The starting design is a 63-residue minibinder that lays its first helix against a sheet of the target, 30S ribosomal protein S6e from Candidatus Altarchaeales, and pairs a short strand with the edge of that sheet.

Target sequence: MAVKQIGFKLVMNDGENKKTYQIALDEKKSENFMNFGIGDKVDCSVIGIPGYEVKITGGSDIAGFPMKKGIHQERAGVMVGEGRDRKRRTYAGERTHKNTSQINAKIIKKGDVPIEEILEKISPKKEK

Starting binder sequence: SSMRYMRKVRLLVDLLDFYLGDDDREFVTLRRLFARGDARRWRRIYRRLRRIIRRNGIEIINI

Backbone model:
């Protein structure tokens, strides 16, 4: 077993309460979050959080390159900036894939059960 | 060591983009500086972003 096959870190932002939840997804749950792009809405029941829906706002790959809308490869160099400050910057593609590390999302629908209660139930034993 | 701070800064920039957008002049400046890719500044940028997180009452919860 390779110790590095870690799933995505899902960052769920709740603007109403100013709370951000960082959730480590296991491999199977991460597979249910693959192939979504910036702007896509995802029903969180596929990761064990029923009643919640998020909108993908961005993310980064395992090398730390940010996802950028409009990039259809897994990684691309893009000239950014204006005039003599123009420079090449590397971006990850807009869609999640196996080399994604972090997914940023905005909570757009909340279920009846507070998310903290759901997360407490689906977390493995909390000693790490 | 600077790669570790790159990821930390990315997280905080993304959070502050969500909560503040362009409404905090210090954040906008720090986001622009981070985007330039100057690794020598990432640790300082991280510390200042954490201060902005704190003063805005944003709670980060790890699961």
């Amino acid at each position: 077993m390779a110790v590095k096959q870690i799933g995505f870190k899902l960052v769920m932002n709740d603007g109403e309460n100013k709370k951000t939840y960082q959730i480590a997804l296991d491999e199977k749950k991460s597979e249910n979050f693959m192939n979504f792009g910036i702007g896509d809405k995802v029903d969180c029941s596929v990761i064990g959080i029923p009643g919640y829906e998020v909108k993908i706002t961005g993310g980064s790959d395992i090398a730390g390159f940010p996802m950028k809308k409009g990039i259809h490869q897994e990684r691309a160099g893009v000239m950014v900036g204006e005039g003599r400050d123009r420079k090449r910057r590397t971006y990850a593609g807009e869609r999640t894939h196996k080399n994604t590390s972090q997914i940023n999302a905005k909570i757009i629908k909340k279920g009846d059960v507070p998310i903290e209660e759901i997360l407490e139930k689906i977390s493995p034993k909390k000693e790490k | 060591s600077s790669m570790r701070y790159m990821r930390k800064v990315r997280l905080l920039v993304d959070l502050l983009d969500f909560y503040l957008g362009d409404d905090d002049r210090e954040f906008v400046t720090l986001r622009r500086l981070f985007a330039r890719g100057d690794a020598r500044r990432w640790r300082r940028i991280y510390r200042r972003l954490r201060r902005i997180i704190r003063r805005n009452g944003i709670e980060i919860i790890n699961i």

Along the first helix, binder Met6, Leu11, Asp14, Leu15, Phe18 and Tyr19 face the target. Near the C-terminus, binder Glu59, Ile61 and Ile63 make backbone hydrogen bonds along the target strand running from Lys18 to Gln22.

Every structure here, and every gain, loss or lack of change, is a computational estimate rather than a measurement. Each trial makes a replacement in the template, the best binder so far, and is judged against it.

What does Phe18Lys do in the binder's first helix? The modelled interface deteriorates sharply. Phenylalanine rests against target Asn13, Gly15 and Lys106, whereas the lysine variant cannot be placed reliably. Losing the ring and bringing a positive charge near target Lys106 may both contribute.

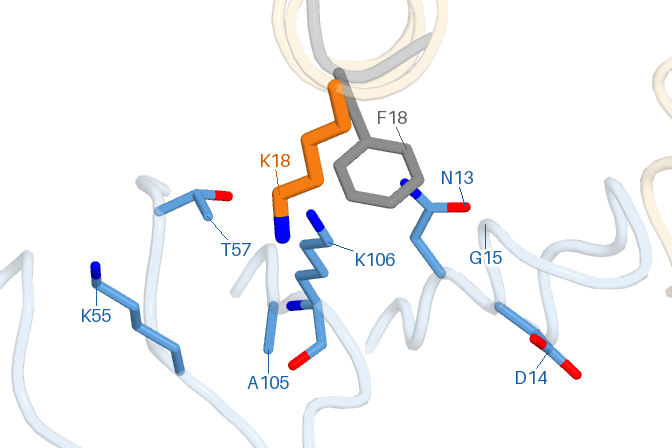
Phe18Lys, with the old side chain in gray, the new one in orange and target residues, including Asn13, Gly15 and Lys106, in blue. Each close-up shows one of several predicted models, with close polar atoms joined by dashes; the text goes by what most predictions agree on, which may be fewer bonds.

How does Leu15His fare, a turn earlier in the helix? It brings a large deterioration in the modelled interface. Leucine lies against target Thr20, and with histidine no dependable binding arrangement emerges. A flat, polar ring probably suits this spot less than an aliphatic side chain does.

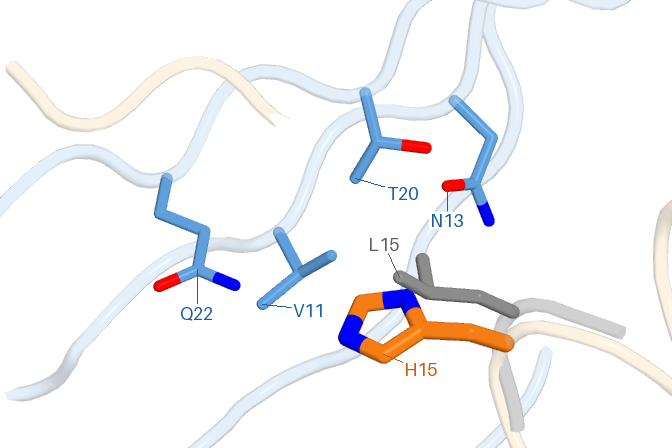
Leu15His beside target Val11, Asn13, Thr20 and Gln22.

What follows when Tyr19Trp exchanges one aromatic residue for another? The modelled interface deteriorates greatly. Tyrosine leans on target Lys18 and hydrogen-bonds to target Thr20 and the Lys19 backbone. The variant's placement is uncertain, plausibly because tryptophan is bulkier and lacks the hydroxyl.

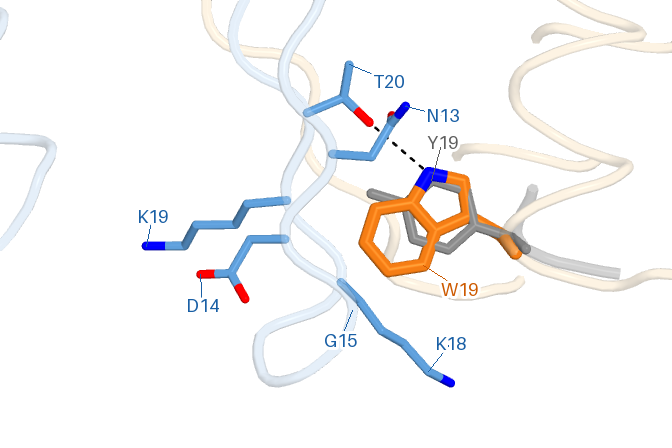
Tyr19Trp with target Lys18, Lys19 and Thr20.

What is the effect of Arg10Tyr, also in the first helix? The modelled interface deteriorates. Arginine only grazes target Ser60, yet the tyrosine variant has no convincing position on the target. So light a contact does not explain the loss.

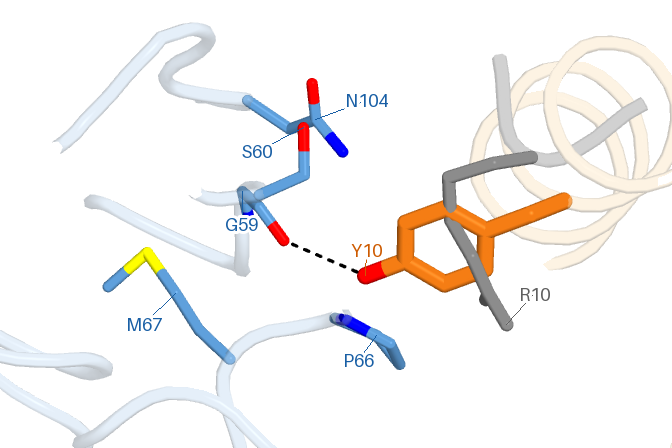
Arg10Tyr near target Ser60 and Pro66.

What happens when Asp14Leu makes a mid-helix position hydrophobic? This replacement causes the modelled interface to deteriorate. The binder's aspartate touches and hydrogen-bonds to target Asn104. A leucine side chain cannot make that bond, which may be why the variant lacks a well-defined placement.

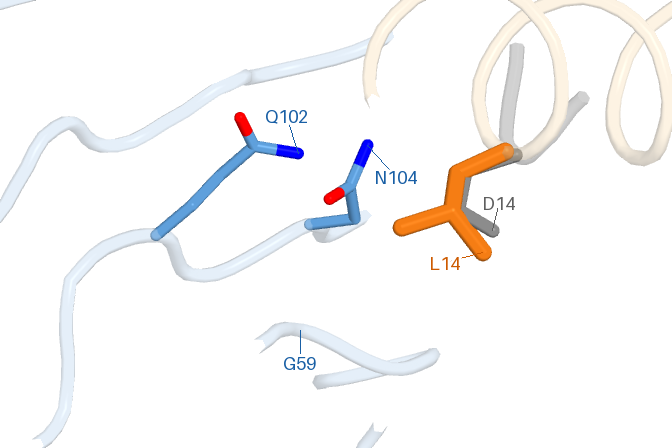
Asp14Leu with target Gly59, Gln102 and Asn104.

How does the binder respond to the small amide of Phe18Asn? Its modelled interface deteriorates. The ring's contacts with target Asn13, Gly15 and Lys106 give way to an uncertain arrangement. Asparagine is neutral, so charge alone is unlikely to account for the losses at this position.

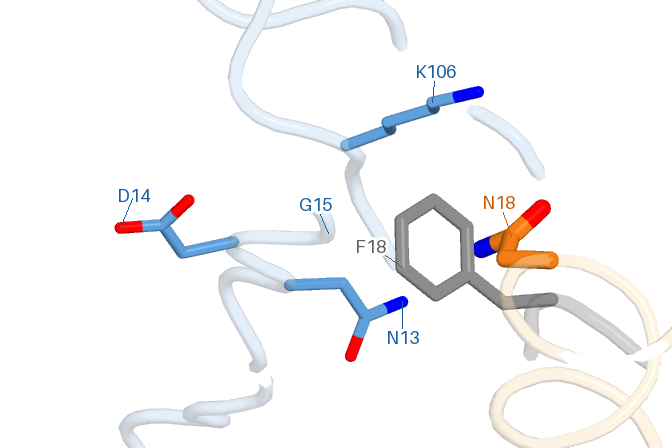
Phe18Asn among target Asn13, Asp14, Gly15 and Lys106.

And the longer amide of Phe18Gln? Here the modelled interface deteriorates severely. No trustworthy complex is predicted, suggesting that extra reach cannot substitute for the broad face that phenylalanine presents to target Asn13, Gly15 and Lys106.

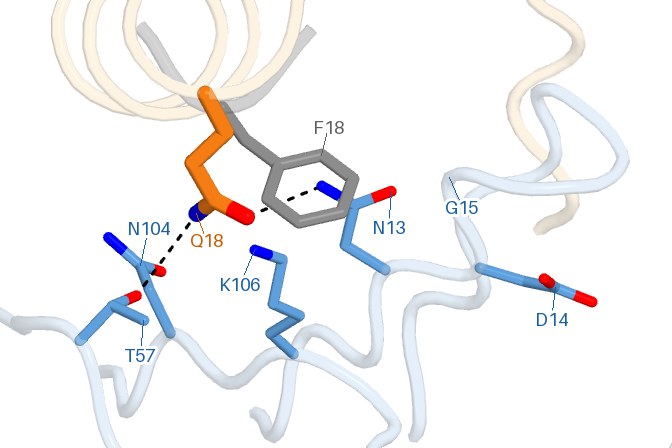
Phe18Gln with target Asn13, Gly15, Asn104 and Lys106.

What comes of Leu11Ile, an exchange of isomers in the first helix? The modelled interface deteriorates markedly. Leucine sits against target Val11, while the isoleucine variant cannot be positioned with confidence. Both are hydrophobic, so the cause probably lies in shape, since isoleucine branches closer to the backbone.

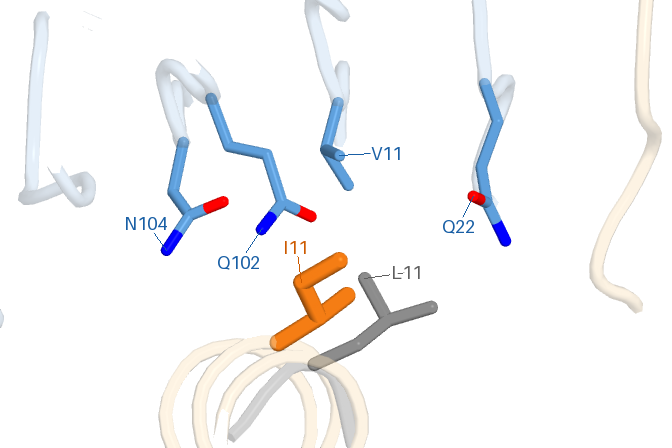
Leu11Ile beside target Val11, Gln22, Gln102 and Asn104.

Where does Tyr19Asp lead? It leads to a steep deterioration of the modelled interface. Tyrosine's contacts with target Lys18, Lys19 and Thr20 have no reliable counterpart in the variant. Aspartate can accept hydrogen bonds but is much shorter. Taken with tryptophan, it suggests that the site favors tyrosine's particular reach and polar tip.

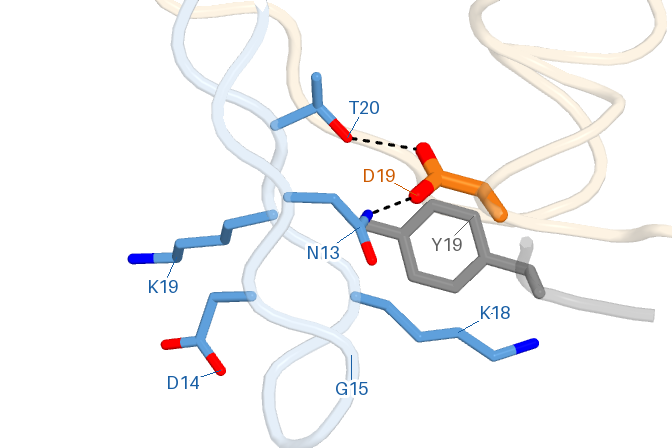
Tyr19Asp near target Lys18, Lys19 and Thr20.

How does the short, branched side chain of Arg10Val perform? The modelled interface deteriorates. Arginine's glancing contact with target Ser60 again offers little explanation, and the variant's position is unresolved. Valine and tyrosine both remove a positive charge and favor helices less than arginine does, either of which could matter.

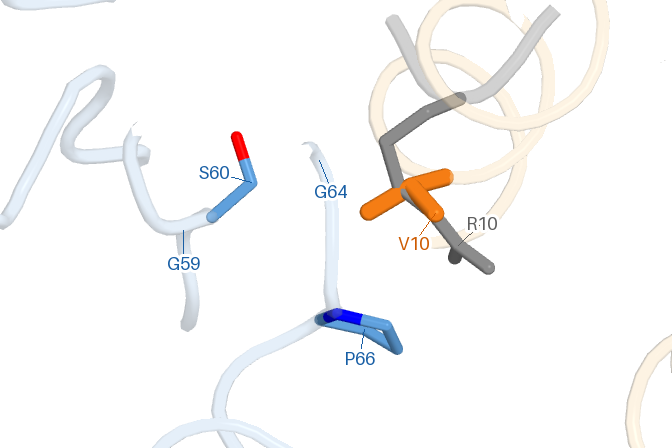
Arg10Val with target Gly59, Ser60, Gly64 and Pro66.

What does Ile63Gln do at the binder's C-terminus? The modelled interface improves, and this variant becomes the template. Like isoleucine, glutamine pairs its backbone with target Gln22 and rests against target Ile23 and Leu119. The unchanged contacts do not explain the gain, though a polar side chain may suit a partly exposed chain end.

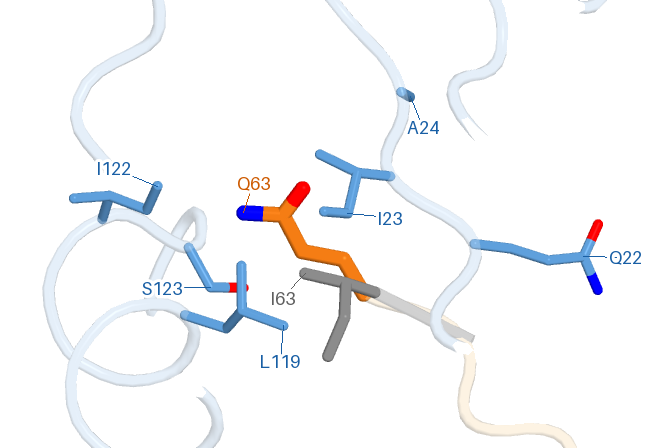
Ile63Gln beside target Gln22, Ile23 and Leu119.

With Gln63 in the template, how does Asp14Gln turn out? The modelled interface deteriorates. Glutamine hydrogen-bonds to target Gln102 and Asn104 but gives up aspartate's close fit against Asn104. Binder Met6 also loses contact with target Gly64, and binder Arg7 loses a hydrogen bond that it makes in the template to the backbone of target Ile62. The longer side chain may nudge the helix out of position.

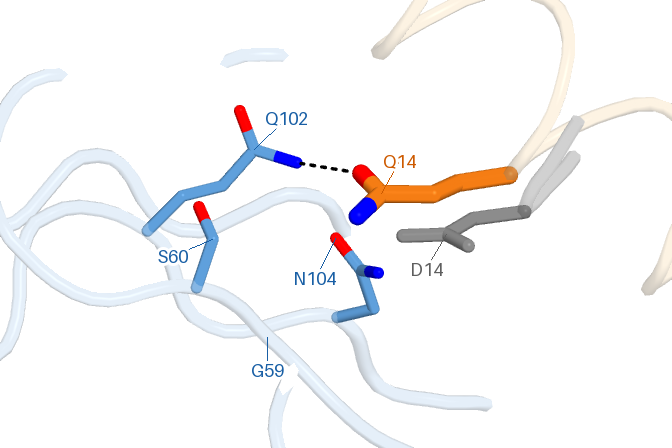
Asp14Gln with target Ser60, Gln102 and Asn104.

What if Phe18Ile trades the ring for an aliphatic group? A large deterioration of the modelled interface follows. Isoleucine still touches target Asn13 but misses Gly15 and Lys106. Binder Tyr19 gains contact with target Asp14, while binder Met6 parts from target Gly64. Hydrophobicity alone seems insufficient, and every replacement tried here points to a need for the broad ring.

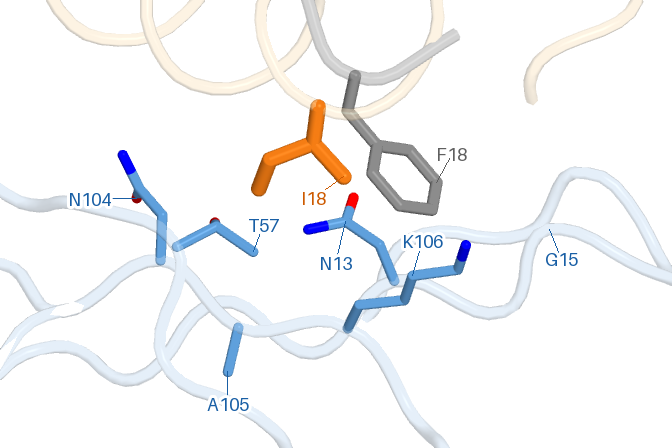
Phe18Ile among target Asn13, Gly15 and Lys106.

How does Tyr5Leu play out, near the start of the first helix? The modelled interface improves, so Leu5 joins Gln63 in the template. Neither tyrosine nor leucine keeps up any contact with the target, leaving the gain unexplained. An effect on the binder's own fold is possible, since leucine favors helices.

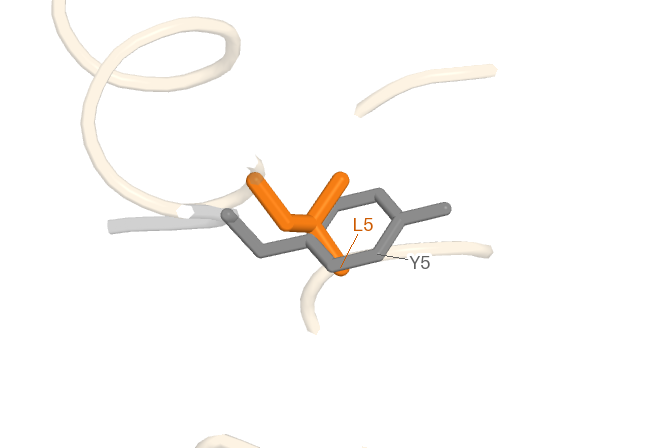
Tyr5Leu, with no target residue close enough to be drawn.

What results from Arg7Leu, a little farther along? The modelled interface deteriorates. Arginine hydrogen-bonds to the backbone of target Ile62, whereas leucine merely brushes target Gly64. Binder Arg10 gains contact with target Pro66, but binder Leu11 shifts from target Val11 to Gln102, and binder Asp14 loses the bond it makes to target Gln102 in the template. Arginine may therefore help hold the helix in alignment.

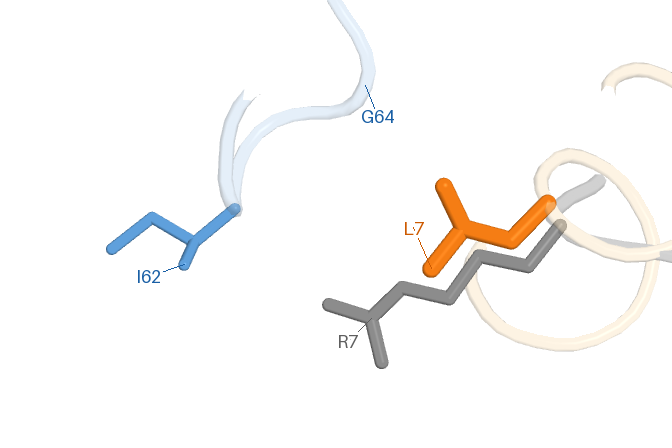
Arg7Leu near target Ile62 and Gly64.

What happens when Asp14Glu keeps the charge and adds a methylene group? The modelled interface deteriorates sharply. Glutamate retains hydrogen bonding to target Asn104, but loses both the snug fit against it and the bond to target Gln102. Binder Leu11 leaves target Gln22, while binder Arg10 and Asn62 settle against target Pro66 and Gln22, respectively. Together with leucine and glutamine, this suggests that the position needs a side chain both short and polar.

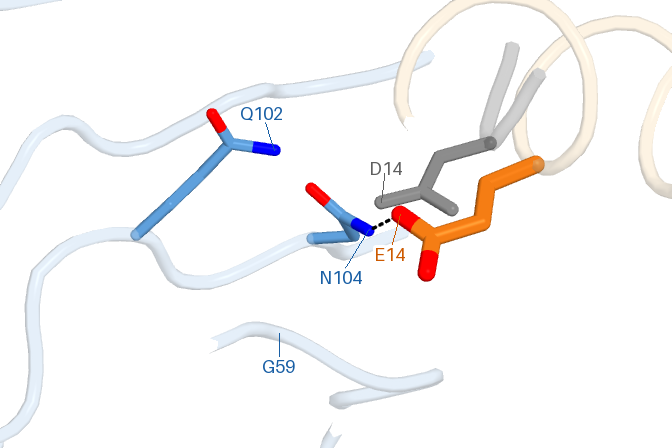
Asp14Glu with target Gly59, Gln102 and Asn104.

How does the isomer exchange Leu15Ile fare? It improves the modelled interface and is carried forward. Isoleucine lies against target Thr20 as leucine does. Elsewhere, binder Arg10 gains contact with target Pro66, and binder Tyr19 adds a hydrogen bond to the backbone of target Asp14. Unlike histidine, isoleucine keeps the position aliphatic, and its shape may seat the helix more favorably.

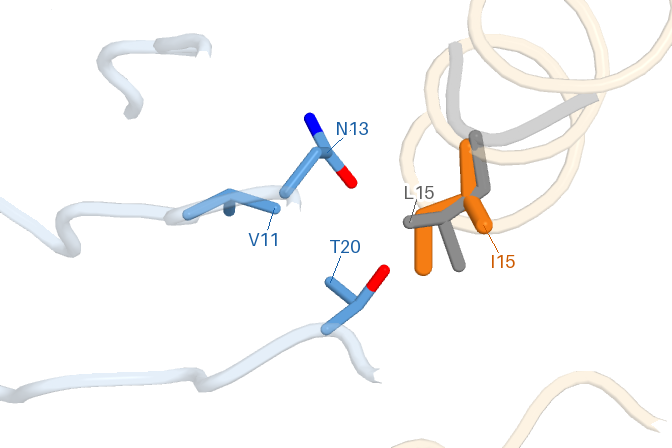
Leu15Ile beside target Val11, Asn13 and Thr20.

The best design overall combines Tyr5Leu, Leu15Ile and Ile63Gln. Its modelled interface is greatly improved over that of the starting design and is predicted with confidence.

Final binder sequence: SSMRLMRKVRLLVDILDFYLGDDDREFVTLRRLFARGDARRWRRIYRRLRRIIRRNGIEIINQ

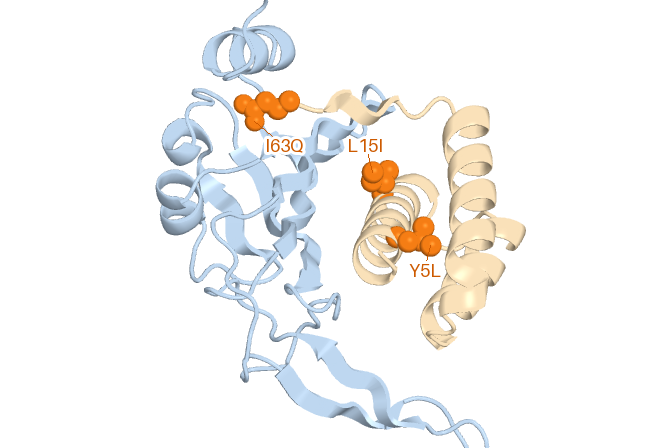
The whole final complex, with the target in pale blue, the binder in pale orange and the side chains that differ from the start as orange spheres.

For this target, the predictions favor a closely fitted helix alongside a paired strand. On the binder's helix, they favor the aromatic Phe18 against target Asn13, Gly15 and Lys106, and the hydroxyl-bearing Tyr19 beside target Lys18 to Thr20. The short, polar binder Asp14 suits target Gln102 and Asn104. Aliphatic shape matters by position, with leucine preferred at binder position 11, against target Val11, and isoleucine at 15, against target Thr20. Arginine is favored at binder position 7, reaching the target Ile62 backbone, and at 10, beside target Ser60 and Pro66.

Binder Glu59, Ile61 and Gln63 supply the backbone pairing, with glutamine preferred over isoleucine at the terminus. Away from the interface, leucine is preferred over tyrosine at binder position 5. The predictions argue against removing the binder's ring at 18, using tryptophan or aspartate at 19, making 14 longer or hydrophobic, placing isoleucine at 11 or histidine at 15, and trading the arginines at 7 and 10 for more hydrophobic residues.